Designing a minibinder against a Dubosiella head-tail connector protein

The target is a head-tail connector protein from Dubosiella: MTPDEKYLDLLKSDLQRSGRNDQDEYLQELIEAAKEEIKGYGVKYTDSSDYTSVLVSYASFLFRSRAEMNYDRTMPRHLDRRIKQMIWKQVRDDE

The starting minibinder is: MSRKTRGKLAILLRFISDFERAVANGELTPAEQREDARFLLDFAEYAVRAIARDERRERRRRAA

This is the structural model for those sequences.
Amino acid sequence: MTPDEKYLDLLKSDLQRSGRNDQDEYLQELIEAAKEEIKGYGVKYTDSSDYTSVLVSYASFLFRSRAEMNYDRTMPRHLDRRIKQMIWKQVRDDE
Amino acid sequence: MSRKTRGKLAILLRFISDFERAVANGELTPAEQREDARFLLDFAEYAVRAIARDERRERRRRAA
């Protein structure tokens, strides 16, 4: 299973849409957007469960914001906190 | 000060700014404020150690 196939499956599970395939292209676009946005915050790609969890959570946030037509919606506090913890961990590990 | 240490300080500044905004907007419970403040203190302590390492490196360079 490729990382992108894993991300898509996990995102569907998070959105309670497992077994549906009618939005796969859209969900994949959200995953790509999430990759770019968390990269902009300073999160580096890693092959880790931590990165996977943050990416899927962020993509789910994007889905809910766009589905509600609320593009000004701020990131949930728990997700913001997880992103900052990941950035700090990566800064420490680069030493 | 090294570029690497300046980078750490830039990240810390961004996180402090985000915290102030979240407090000002009423987005945090008191427990969350304490948790986020503790995180910022830990990061700041880490940054101070980076500054100290830069200072020690500079002293060694001048002594050589």

All structures and binding effects described here are computed, and none has been measured.

What does R38Q do, given that R38 on the binder's second helix has no lasting target contact? The variant comes out ahead in the prediction and becomes the parent sequence. Q38 makes no steady contact either, but binder E32 and D36 now reach target R77, and Y46 meets target W88, so the benefit is presumably indirect.

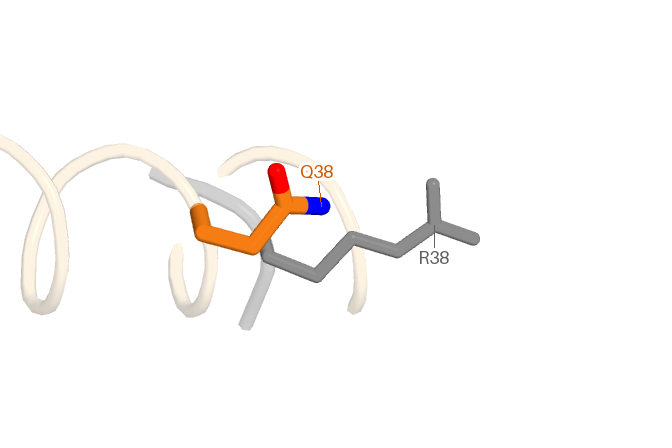
R38Q, with the old side chain gray, the new one orange, and no target residue (blue in these close-ups) near enough to draw. In every panel, a dashed line is a polar contact in that particular model; the description keeps to bonds found in a majority of the models.

On the first helix, R14 hydrogen-bonds to the backbone of target Y41, and F15 rests against target K84 and I87. How do R14Q and F15I fare together? They are predicted to weaken binding greatly. No reliable bound arrangement emerges, and neither substitution can be blamed individually.

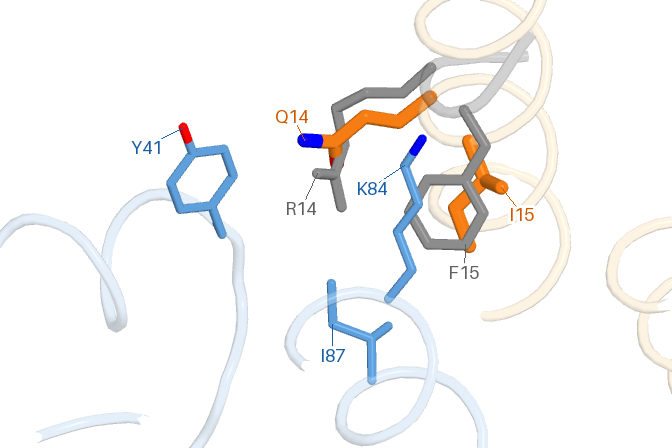
R14Q and F15I near target Y41, K84 and I87.

What about F39Y with F43Y, where both phenylalanines contact target W88 and F39 also meets K84 and Q85? This variant falls far behind in the prediction, with no dependable placement on the target. One or both added hydroxyls may be costly to bury.

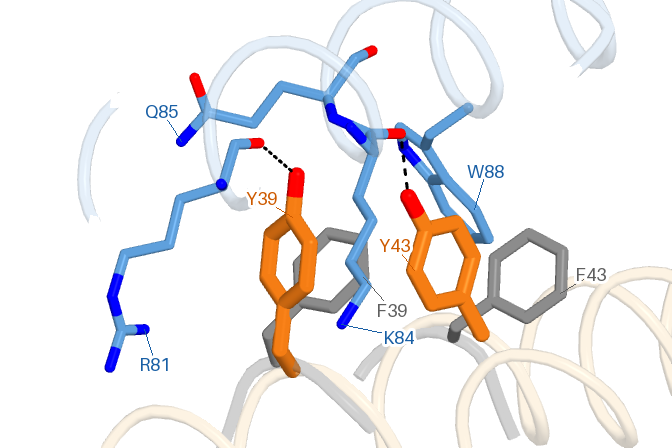
F39Y and F43Y beside target R81, K84, Q85 and W88.

Loop residue E27 lies against target T74, and F43 against target W88. What follows from E27K and F43L? The pair is expected to reduce affinity. K27 only grazes T74, and although L43 still meets W88, binder F39 no longer does. A positive charge near target R77 or a thinner cover over W88 could be responsible.

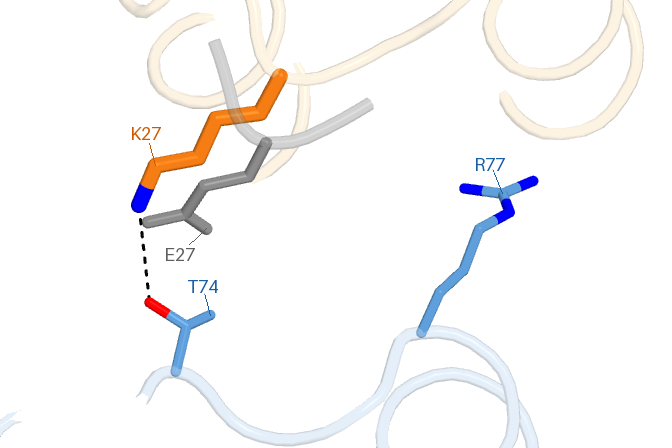
E27K near target T74 and R77.

How does F15I, which replaces the ring touching target K84 and I87, fare alongside N25R, at a position without steady contact? The combination is predicted to strengthen binding and is carried forward. The binder shifts: I15 meets target Y41, R14 forms a salt bridge with target E37, and R25 forms one with target D72, while binder D18 lets go of K84. The new charge pairs may help, though the credit cannot be divided between the substitutions.

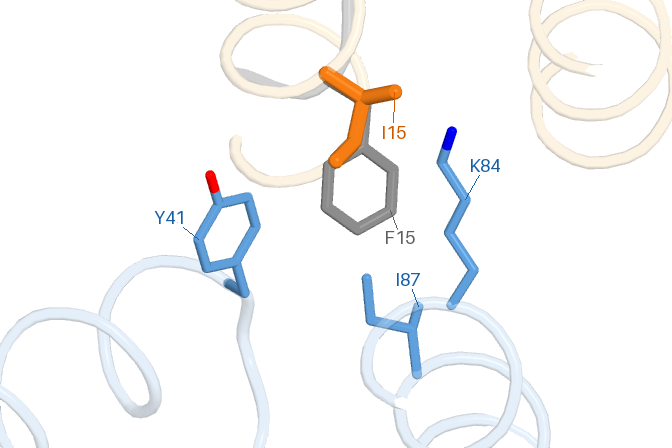
F15I near target Y41, K84 and I87, with the old binder laid onto the new pose.

E27 now hydrogen-bonds to target T74, while F39 sits against target K84 and W88. Where do E27F and F39V lead? They are predicted to be very harmful, and the complex cannot be modelled with confidence. Losing a polar partner for T74, losing aromatic surface against W88, or both might explain it.

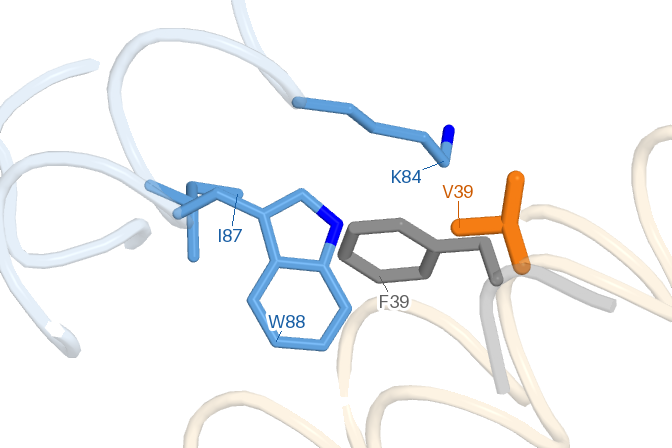
F39V beside target K84, I87 and W88.

A22 just brushes target T74, so what does the larger side chain of A22L do? It comes out behind in the prediction. L22 does settle against T74, and R14 gains a hydrogen bond to the backbone of target G40, so the contacts leave the loss unexplained.

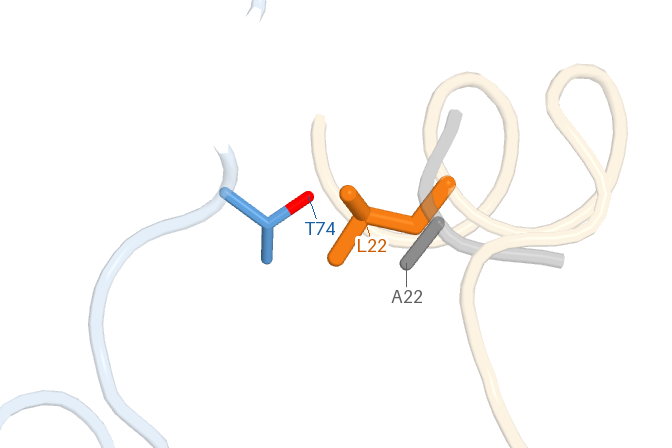
A22L next to target T74.

What happens with R14E and L28M, when R14 pairs with target E37 and lies along G40 and Y41, and L28 leans on target R77? Predicted affinity drops sharply, and no convincing complex forms. Glutamate at 14 would face the like charge of E37, a plausible cause, although L28M may contribute.

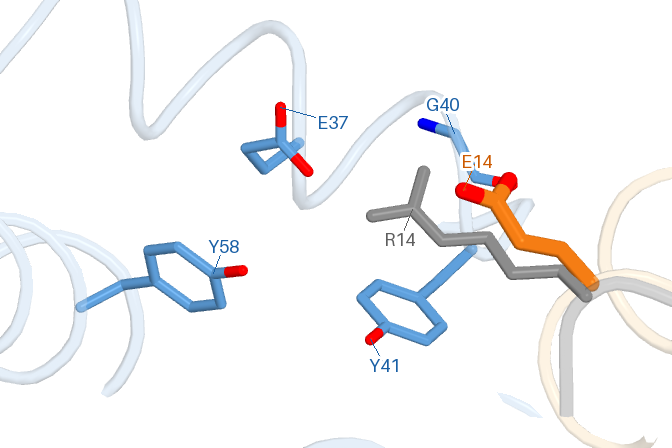
R14E near target E37, G40, Y41 and Y58, with the variant laid onto the earlier design's pose.

K8 makes only glancing contact with target V91 and E95. How does K8Y compare? It is expected to enhance affinity, and this variant becomes the parent sequence. Y8 rests on V91, and binder I15 gains contact with target K84. A broad ring probably covers the nonpolar valine better than a flexible, charged lysine does.

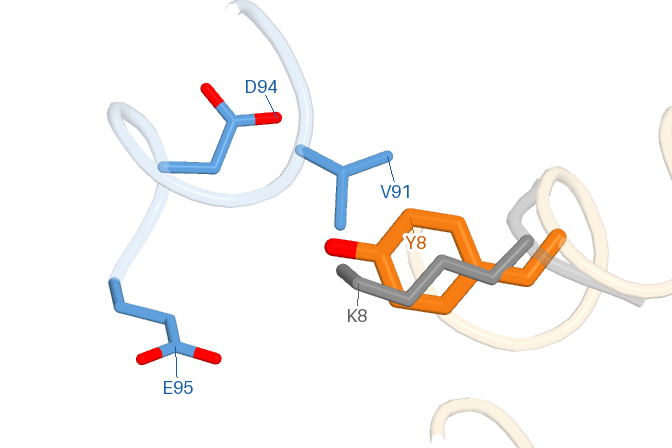
K8Y beside target V91, D94 and E95.

What if Y8K and R25N restore the starting residues, with Y8 currently on target V91 and R25 only skimming the target loop at N70 and D72 through T74? The double reversal is predicted to weaken binding. K8 holds no steady contact, N25 stays at the fringe of the loop, and binder I11 leaves target I87. This fits a useful role for Y8, without isolating that of R25.

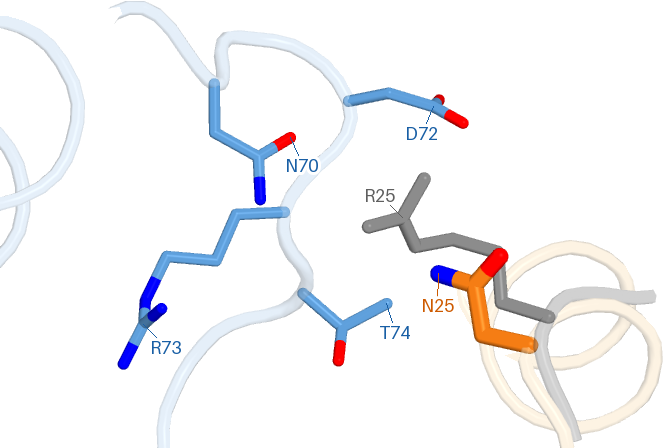
R25N near target N70, D72, R73 and T74.

L28 and E32 both lie against target R77, with E32 also forming a salt bridge to it. What comes of L28W with E32Q? The prediction puts this variant far behind. W28 spreads across target T74, R77 and D80, while Q32 keeps touching R77 and hydrogen-bonds to it through backbone, but loses the charge pairing. Either change could be costly.

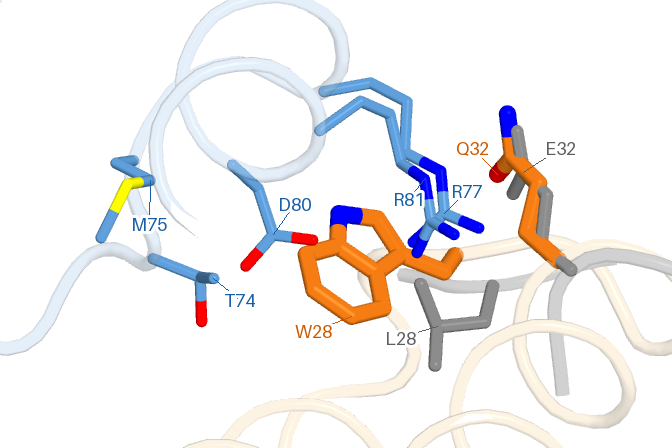
L28W and E32Q among target T74, M75, R77, D80 and R81.

And L28W alone, replacing the leucine on target R77 while E32 stays? It too is predicted to be very harmful, so the tryptophan suffices for a large loss. W28 touches both T74 and R77, but its bulk may sit poorly where the binder's loop meets the target.

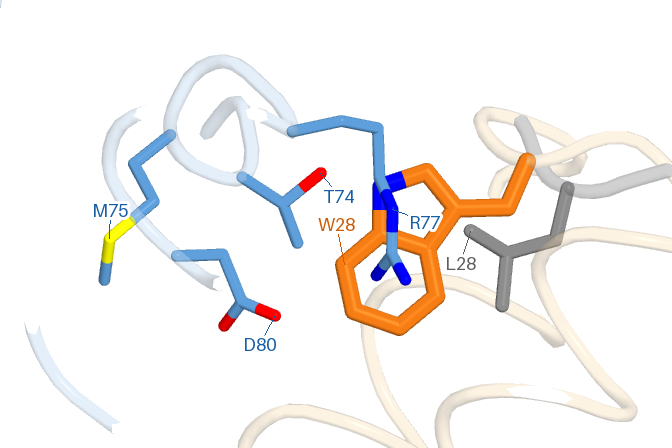
L28W beside target T74, M75, R77 and D80.

I15 contacts target Y41 and K84, and F39 contacts target K84 and W88. How do I15F and F39W perform? Together they are predicted to be helpful, and both enter the parent sequence. F15 reaches target I87 as well as Y41 and K84, and W39 keeps the partners F39 had. Larger aromatic faces probably fill this patch more fully, though their separate effects are unknown.

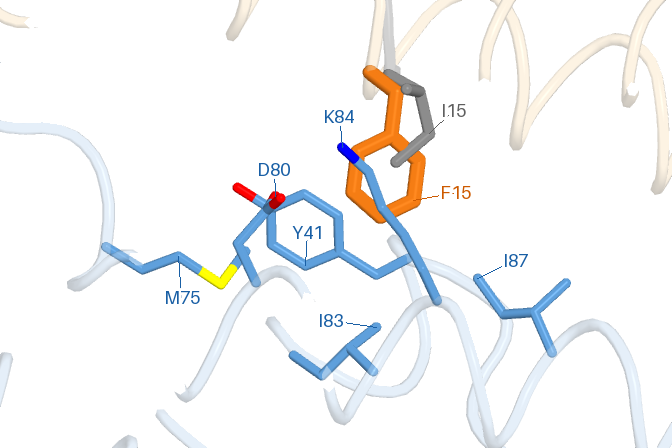
I15F among target Y41, M75, D80, I83, K84 and I87.

D42 sits against target W88. What does reversing its charge with D42K do? The substitution is expected to reduce affinity greatly. K42 finds no lasting partner, binder F43 loses W88, and the salt bridge from E32 to target R77 disappears. Added positive charge may be unwelcome opposite a target helix rich in arginine and lysine.

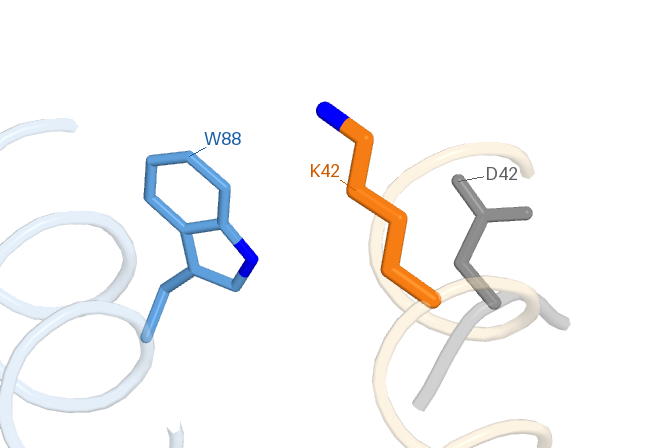
D42K next to target W88.

Does E45A matter, given that E45 has no steady target contact? It is predicted to be harmless but no real improvement, so the parent sequence stays. A45 also stays off the target, and alanine generally suits a helix.

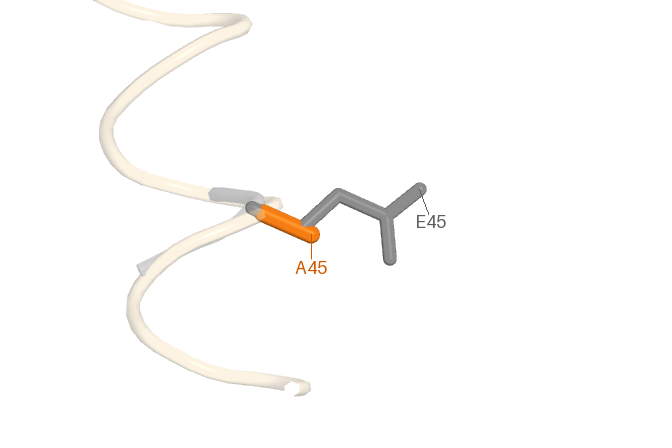
E45A, with no target residue near enough to draw.

Neither A37 nor R49 holds a lasting target contact, so what do A37G and R49E bring? They are predicted to weaken binding severely, leaving no trustworthy bound model. Interface contacts do not explain this; glycine may loosen the second helix, or the charge reversal may disturb the binder.

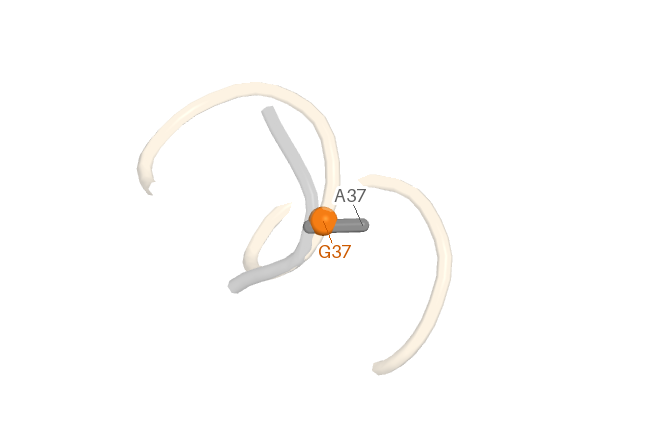
A37G, with the variant laid onto the earlier design's pose and no target residue near enough to draw.

The best design carries K8Y, N25R, R38Q and F39W, with F15 restored. It comes out far ahead of the start in the prediction, and its interface is modelled with confidence.

Its sequence is: MSRKTRGYLAILLRFISDFERAVARGELTPAEQREDAQWLLDFAEYAVRAIARDERRERRRRAA

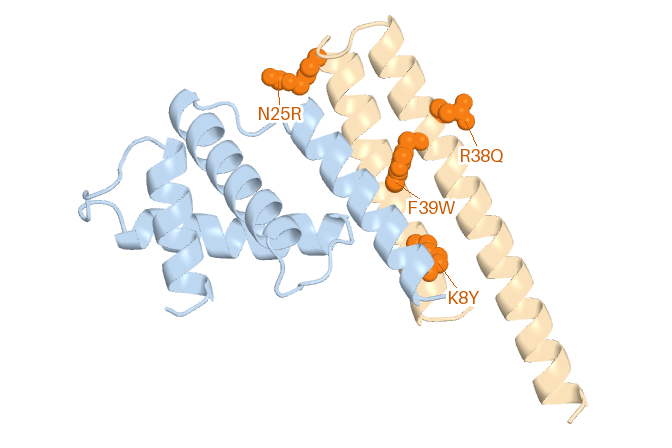
The final complex, with the target pale blue, the binder pale orange and side chains that differ from the start as orange spheres.

The predictions favor aromatic cover along the target's stretch from K84 to V91: binder F15 against K84, I87 and nearby Y41, W39 and F43 against W88, and Y8 and Y46 against V91. Around this core they favor complementary charges, with binder R14 at target E37, R25 near target D72, and the acidic E32, E35 and D36 facing target R77, R81 and K84. In the binder's loop, the favored design keeps E27 hydrogen-bonded to target T74 and a modest leucine at 28 against target R77.

The predictions argue most directly against tryptophan at 28, lysine in place of D42 and leucine at 22. Paired substitutions also suggest caution about replacing R14 or E27, shrinking or hydroxylating the rings at 39 and 43, and combining glycine at 37 with glutamate at 49.